# Tuning a nanobody against a StAR-related lipid transfer protein

An aspartate offers its negative charge from a strand of the target, in a site built largely from loops and flanked by a helix. The target is putative StAR-related lipid transfer protein 10 from Monocercomonoides exilis, and the binder is a nanobody (VHH). Nothing here is measured in a lab: the structures are predicted, and each effect is judged by computation.

Target sequence: MLASKSIKMSKEQVSTFPNADELLDRMRKMSEDESLWKKSKTDSGVDIFEGKVSTKYRQFRGVGYVDQPLATMVSVVKDAEKRKQWNEQMMGNEVVEDISEHVKVIHSKFNGGAASNRDFCVFYTDHLSDTEYIDAQTSIIHEKCPVMKGFVRATCLISGTRMIAESPTRTKVFYLGQVDLGGMVPSFVANIVNMKQPLCIARMRDFAMKDAASSSSVPSSASTSPQEEKQNEEK

Starting nanobody: QVQLQESGGGLVQAGGSLRLSCKASGIILEGSTMTWYRQAPGKERELVALIIGDFITQTVDSVKGRFTISRDNVQNTVYLEMNNLKPEDTAVYYCNARLLGSDRDYWGQGTQVTVSS

In silico complex, binder last:
Amino acid sequence: MLASKSIKMSKEQVSTFPNADELLDRMRKMSEDESLWKKSKTDSGVDIFEGKVSTKYRQFRGVGYVDQPLATMVSVVKDAEKRKQWNEQMMGNEVVEDISEHVKVIHSKFNGGAASNRDFCVFYTDHLSDTEYIDAQTSIIHEKCPVMKGFVRATCLISGTRMIAESPTRTKVFYLGQVDLGGMVPSFVANIVNMKQPLCIARMRDFAMKDAASSSSVPSSASTSPQEEKQNEEK
Amino acid sequence: QVQLQESGGGLVQAGGSLRLSCKASGIILEGSTMTWYRQAPGKERELVALIIGDFITQTVDSVKGRFTISRDNVQNTVYLEMNNLKPEDTAVYYCNARLLGSDRDYWGQGTQVTVSS
């Protein structure tokens, strides 16, 4: 019989990772499989769904649309500086292991709102084509991502964002997850937190529309510098 | 009272197979992180395989492709399927449970696996 404090552990590393393509395929299938979801409400222009079957992992899916091209929305989601501006709950996001351009281990920290702060250690992967962006992540154990004081280690079976080009100027956005927040959280609190997650689509949309408006303000200087140069040259 | 009880160990020839079981009583394992560890004589206890939730599994390099962890939530049991066993797999195998939202570990008593050359 060994006491937990006296147990000496080998430093052998956990070396297997989830299969990236299988994780993306699961994310894609879950986003589309209406048999998994029941609609809860529409809020801020986002259709919010919960899992049809109650499980220990709370499930959410959001579906919304943004009148911006896919490429714009990919920038909104992937650019760290932009993400900080619309993802108010995120306290930190650190790449713990950079496996490839599209496969990483990430340590994410989130403000818990009414509950304690949460963190995740996740295997992350993404893929971009001309018509689709998709990312997915799932919790793993990693030696460089030990549990931390001040955070409750949450577990993500899967979560991610999927964006489909509906047209050159409009993007359909899915955001879904199967998450256990961990800790001693009453069911009704956990459900409230879970049902707010899809609203990140509205925040992405609002940021994207504001960002695009800033970029398109150039009409006041359409062809920009030449007008000012012409004035100076005539003198 | 919380108990984890390992079984299925024994003596096996190299190349053979064993299936270890870890049955829990006093707690519900569903959704927890379940880990198999092993400890050979004179060595530190080492992680072998783990399962998070229903489908997230990880193993160490030394057993990759040979050992598979799984769970049966109805039986409140986690399994370690060990194939193509080698003498270096000889150890006491321990089951560990970390419940959802807890930093508290529960350990079983261990089961001996001996692989003869």

Numbering runs sequentially along each chain, with no antibody scheme. At the start, the nanobody's CDR2 loop meets target Arg26, Ile141 and Leu157, CDR3 reaches the target's aspartate, Asp180, and the framework lies along the target's N-terminal stretch. Each variant is built from and compared with the best design so far, called the reference.

## Variant 1: I56V

The CDR2 substitution I56V is predicted to boost binding. Isoleucine rests against target Leu157, whereas valine, one carbon smaller, sits against target Thr138. The binder's neighboring Phe55 also gains contact with target Leu23, so the trimmed side chain may let the loop settle closer to the helix. Val56 is kept.

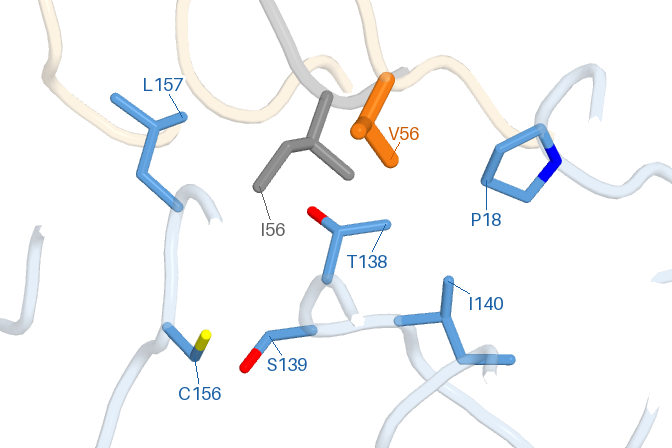
I56V near target Thr138 and Leu157, with the old side chain gray, the new one orange and target residues blue. Only one of the repeated predictions is pictured each time, with dashes for its possible hydrogen bonds; the text counts only contacts that most of the models share.

## Variant 2: I52R

With I52R, also in CDR2, computed binding goes up. Isoleucine only grazes the target, but arginine packs against target Ser139 and Thr155 and hydrogen-bonds to the Ser139 backbone. A long side chain tipped with hydrogen-bond donors seems to suit these polar strand residues. Binder Asp54 gains a salt bridge to target Arg26, while binder Gln58 loses its bond to the target's Thr16 backbone. Arg52 joins the reference.

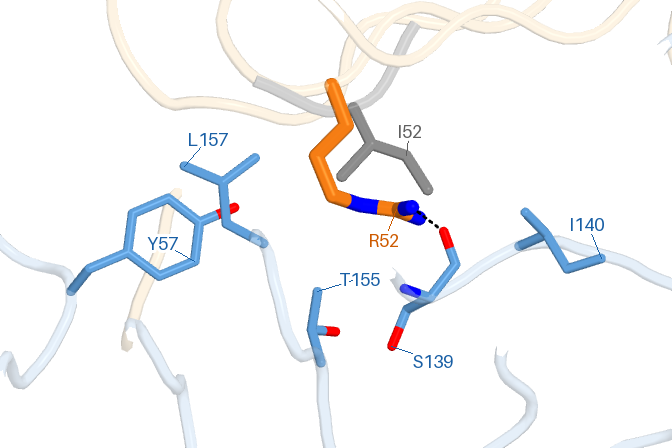
I52R beside target Ser139, Ile140 and Thr155.

## Variant 3: D103L

D103L, in CDR3, is expected to hurt. The aspartate has no stable partner on the target, and leucine merely brushes target Gly183. The likely cost is a greasy side chain left with little to bury itself against. The reference keeps Asp103.

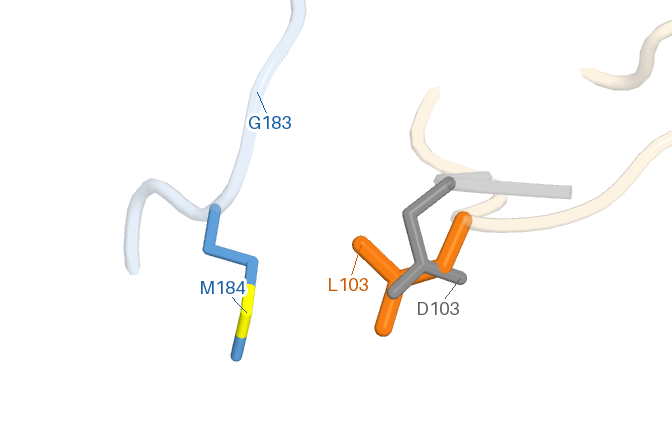
D103L with target Gly183 and Met184.

## Variant 4: D54F and L100T

Combining D54F in CDR2 with L100T in CDR3 gives a design that ranks lower. Phenylalanine lies against target Arg26 but cannot replace the aspartate's salt bridge. Threonine keeps the leucine's contact with target Asp180 and loses those with target Lys56 and Tyr57. Either the missing charge pair or the reduced packing could be responsible, and both substitutions are dropped.

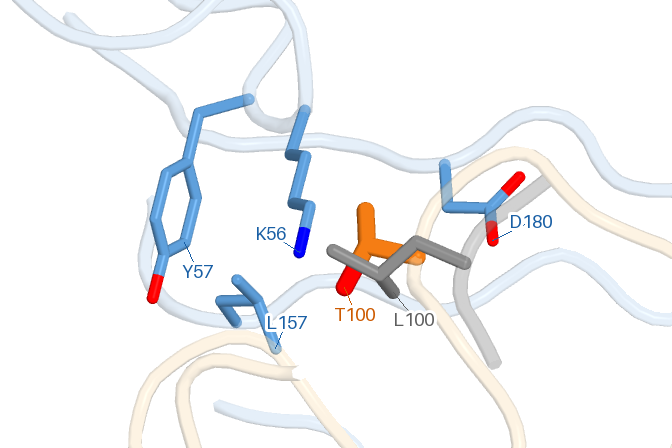
L100T among target Lys56, Tyr57, Leu157 and Asp180.

## Variant 5: T57V and G101D

T57V in CDR2 and G101D in CDR3 together are expected to help. Their own contacts do not explain why: binder position 57 still skims target Thr16, and position 101 still bonds through its backbone to target Asp180.

The whole nanobody shifts, however. Its Glu44 gains a salt bridge to target Lys11 and its Arg52 a hydrogen bond to target Thr138, while its Gly31 lets go of target Tyr57. Neither substitution can be credited alone, and both carry forward.

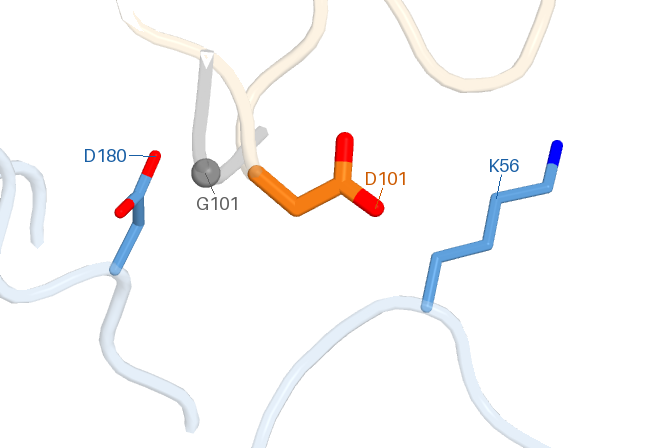
G101D near target Lys56 and Asp180.

## Variant 6: D105E

Computed binding goes down with D105E in CDR3. Aspartate lightly touches target Ala3 and Ser4, while the longer glutamate finds no lasting contact. Framework contacts also rearrange, and binder Glu44 loses its salt bridge to target Lys11. Since the charge is unchanged, side-chain length is the probable issue. Asp105 stays.

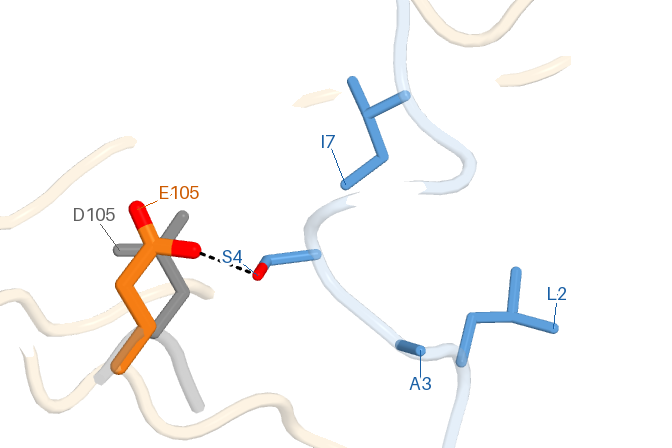
D105E alongside target Leu2, Ala3, Ser4 and Ile7.

## Variant 7: L50Y and L100Y

L50Y in CDR2 and L100Y in CDR3 are predicted to diminish binding sharply. In the reference, binder Leu50 rests on target Ile141, and binder Leu100 fits against target Tyr57, Leu157 and Asp180. With two tyrosines, the nanobody cannot be placed reliably, so there are no new contacts to interpret. Crowding by either ring is plausible. The pair is discarded.

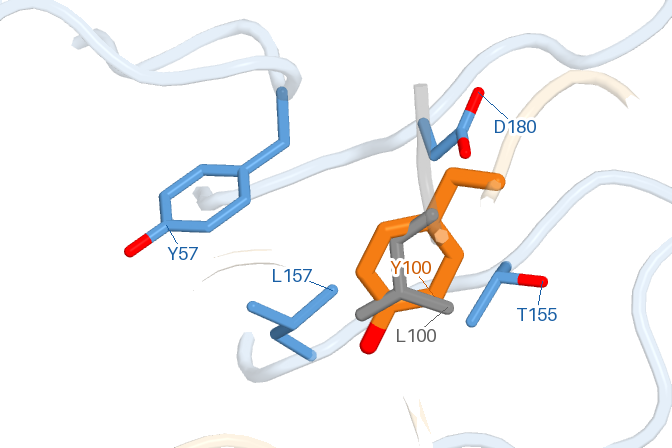
L100Y with target Tyr57, Thr155, Leu157 and Asp180.

## Variant 8: D54E and D101G

The variant with D54E and D101G, which restores the CDR3 glycine, ranks lower. Glutamate preserves the salt bridge to target Arg26, and glycine preserves the backbone bond to target Asp180. The cost may lie elsewhere, since binder Glu44 loses its pairing with target Lys11 and binder Arg52 its bond to target Thr138. The reference is unchanged.

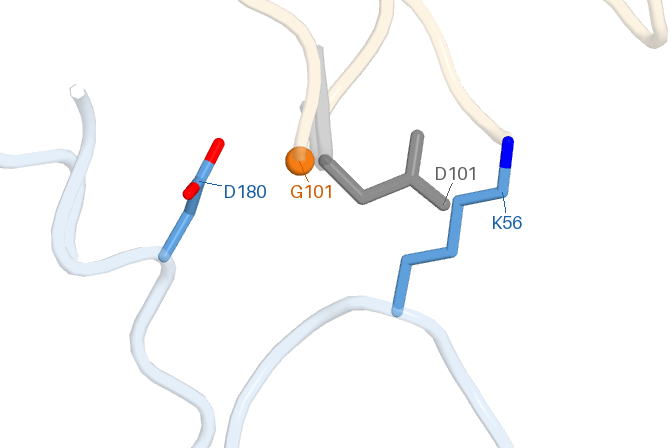
D101G next to target Lys56 and Asp180.

## Variant 9: T33E, D54E and D101G

When T33E in CDR1 accompanies D54E and D101G, computed binding goes up. Only T33E separates this variant from the previous one, so it accounts for the reversal in this background. Yet neither threonine nor glutamate holds a steady target contact here, and binder positions 54 and 101 keep their partners.

The effect may be indirect: binder Arg98 gains a hydrogen bond to target Thr155, although binder Asp103 loses one to the target's Gly183 backbone. All three substitutions enter the reference.

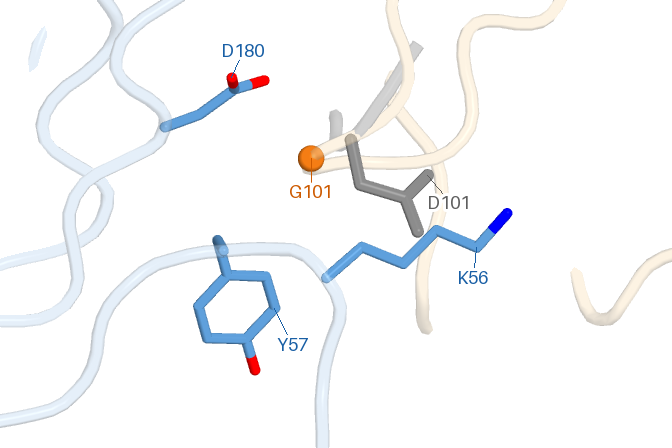
D101G with target Lys56, Tyr57 and Asp180.

## Variant 10: R52I

R52I, a return to the starting CDR2 residue, is expected to hurt badly. Arginine hydrogen-bonds to target Thr138 and the Ser139 backbone and packs against target Thr155. With isoleucine, the prediction settles on no dependable arrangement of the complex. Together with variant 2, this suggests that the arginine's reach and polar tip anchor CDR2. Arg52 remains.

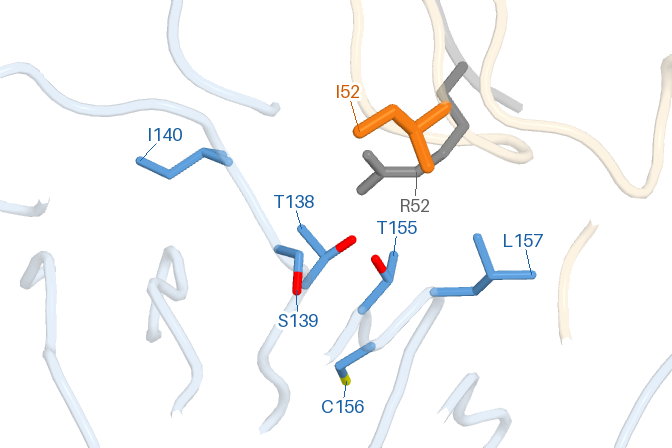
R52I facing target Thr138, Ser139, Thr155 and Cys156.

## Variant 11: G101P and D105N

The CDR3 pair G101P and D105N ranks far lower. Proline, which has no backbone amide hydrogen, touches target Asp180 without the hydrogen bond that glycine makes. Binder Asp105 by now packs against target Lys5 and Ser6 and bonds to the Ser6 backbone, and asparagine holds none of these contacts. CDR3 thus loosens at two points, whose costs cannot be separated. Neither substitution is kept.

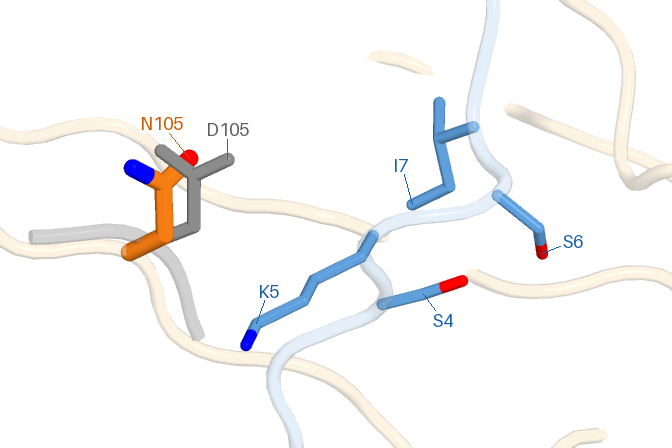
D105N beside target Ser4, Lys5, Ser6 and Ile7.

## Variant 12: F55I, V57D and D103W

Computed binding drops steeply with F55I and V57D in CDR2 plus D103W in CDR3. Isoleucine retains the phenylalanine's contacts with target Glu22, Leu23 and Arg26, trading target Ile158 for Pro18. Binder Asp57 makes a backbone bond to target Thr16, which valine only skims, and position 103 moves from target Gly183 to Met184.

Plenty of contact remains, so contact alone is a poor guide. Lost bonds from binder Ser62 to target Glu12 and from binder Asp105 to target Ser6 may matter, but no single substitution can be blamed. All three are set aside.

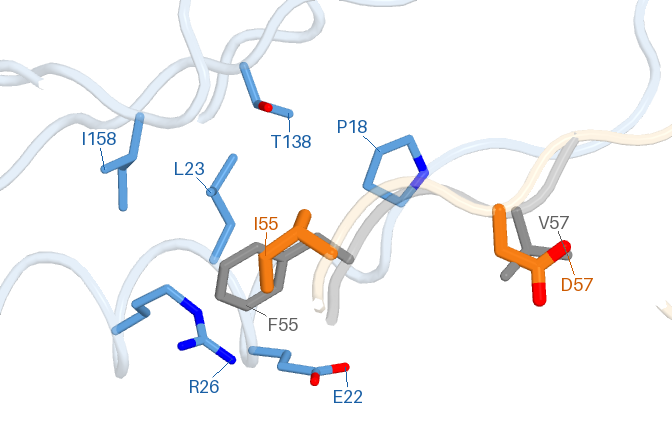
F55I and V57D with target Pro18, Glu22, Leu23, Arg26 and Ile158.

## Variant 13: L100V

L100V, in CDR3, is predicted to diminish binding greatly. Leucine spans target Tyr57 and Leu157, whereas valine touches target Tyr57 and Asp180. The nanobody shifts, and its Arg98, Asp103 and Asp105 lose contacts with target Thr155, Gly183 and Ser6, respectively.

Leucine's particular length and shape probably help seat the loop. That reading also fits the threonine and tyrosine variants, though each includes a second substitution. Leu100 is retained.

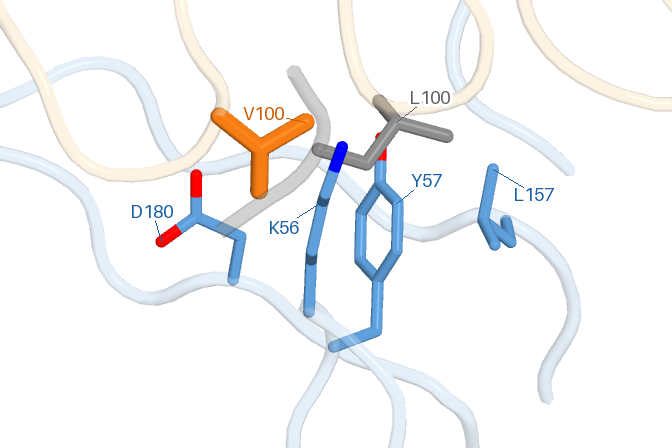
L100V among target Lys56, Tyr57, Leu157 and Asp180.

## Variant 14: E54Y

With E54Y in CDR2, the design ranks lower. The salt bridge to target Arg26 disappears, and tyrosine finds no stable partner. The nanobody also moves, breaking the bond from its Asp105 to the target's Ser6 backbone. Both acids tried here pair with the arginine and both aromatics appear in lower-ranked variants, which suggests a preference for negative charge. Glu54 stays.

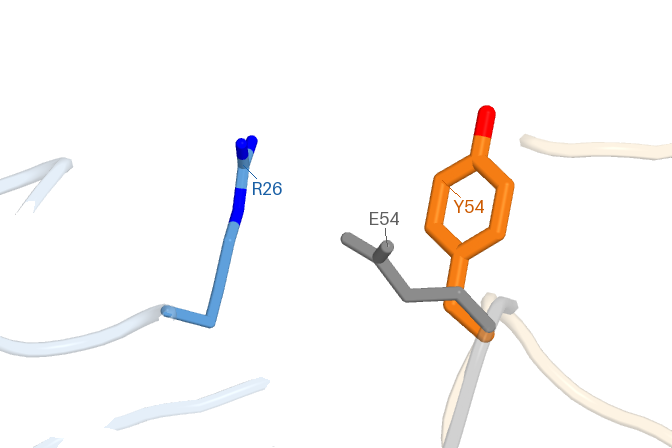
E54Y and target Arg26.

## Variant 15: R98K

R98K, in CDR3, is expected to hurt severely. Arginine forms both a salt bridge with target Asp180 and a hydrogen bond with target Thr155. Lysine carries the same charge but sustains neither, and binder Asp105 again loses its bond to target Ser6. Arginine's broad guanidinium group can probably join two partners that lysine's single amine cannot. The reference keeps Arg98.

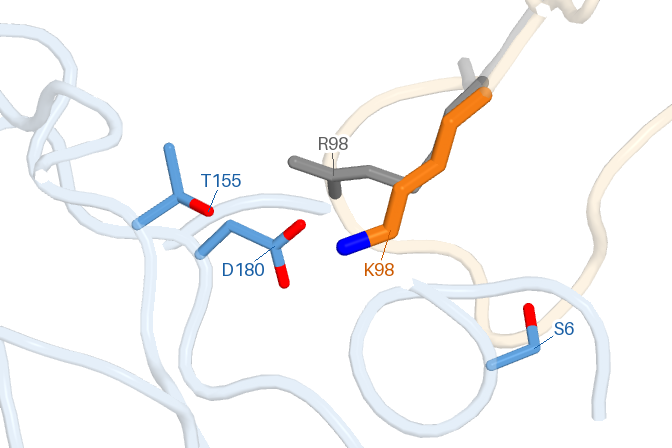
R98K with target Ser6, Thr155 and Asp180.

## Variant 16: L50Y and D103N

L50Y in CDR2 with D103N in CDR3 is predicted to boost binding. Tyrosine keeps the leucine's contact with target Ile141 and extends to target Lys8. Asparagine stays against target Gly183 and adds a hydrogen bond to its backbone, perhaps because an amide can donate where a carboxylate cannot. Binder Thr35, Arg52 and Trp107 also gain contacts with target Lys8, Cys156 and Leu2, respectively.

Both substitutions are kept, with no way to divide the credit. Tyr50 is evidently tolerated here, which points toward Tyr100 as the trouble in variant 7, although the backgrounds differ.

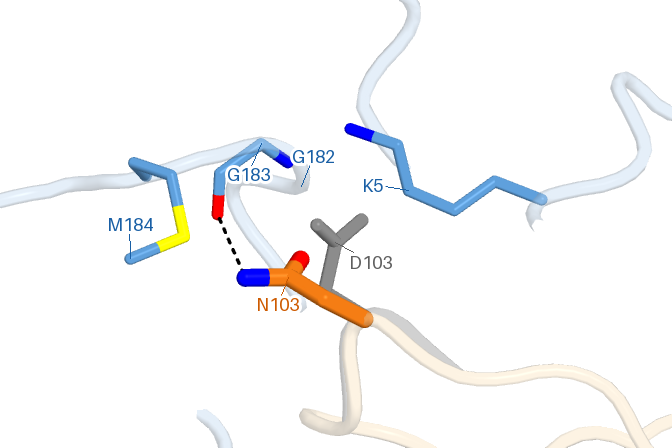
D103N near target Lys5, Gly182, Gly183 and Met184.

## The resulting nanobody

Variant 16 is the best design overall. It ranks far higher than the start, has a confidently predicted interface, and carries T33E, L50Y, I52R, D54E, I56V, T57V and D103N.

Final nanobody: QVQLQESGGGLVQAGGSLRLSCKASGIILEGSEMTWYRQAPGKERELVAYIRGEFVVQTVDSVKGRFTISRDNVQNTVYLEMNNLKPEDTAVYYCNARLLGSNRDYWGQGTQVTVSS

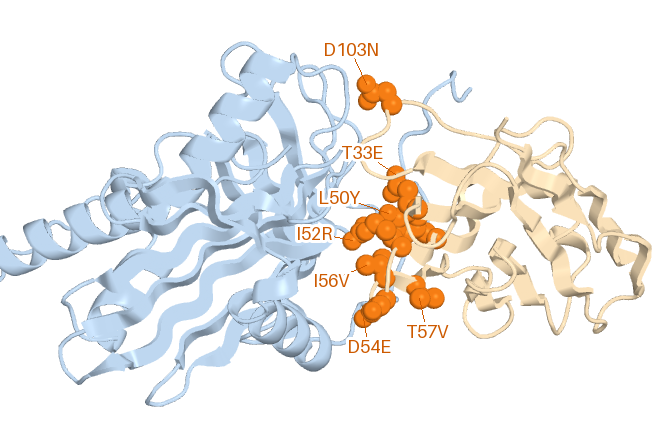
The whole final complex, with the target pale blue, the binder pale orange and side chains that differ from the start as orange spheres.

## What this target wants from a binder

The predictions most clearly favor three binder residues facing the target's strands. Arg52 bonds to target Thr138 and the backbones of Ser139 and Cys156, Arg98 pairs with target Asp180, and Leu100 fits against target Tyr57 and Leu157. Replacing any one of them alone sharply lowers computed binding, even with lysine at 98 or valine at 100.

Around these, the models favor an acid at binder position 54 for target Arg26, valine at 56, and aspartate at 105 for target Ser6. Glutamate is favored at 33, where it ends up against target Lys8, as does binder Tyr50. The support for binder Tyr50, Phe55, Val57 and Asn103 comes only from combined substitutions. Binder Glu44, Gln58, Asp61 and Trp107 line the target's N-terminal stretch but are never varied.

The predictions argue against aromatics at binder position 54, shorter or bulkier residues at 100, large hydrophobic side chains at 103 and, more tentatively, proline at 101, where the backbone bonds to target Asp180. At this site they favor side chains that match in reach and hydrogen-bonding shape as well as in charge.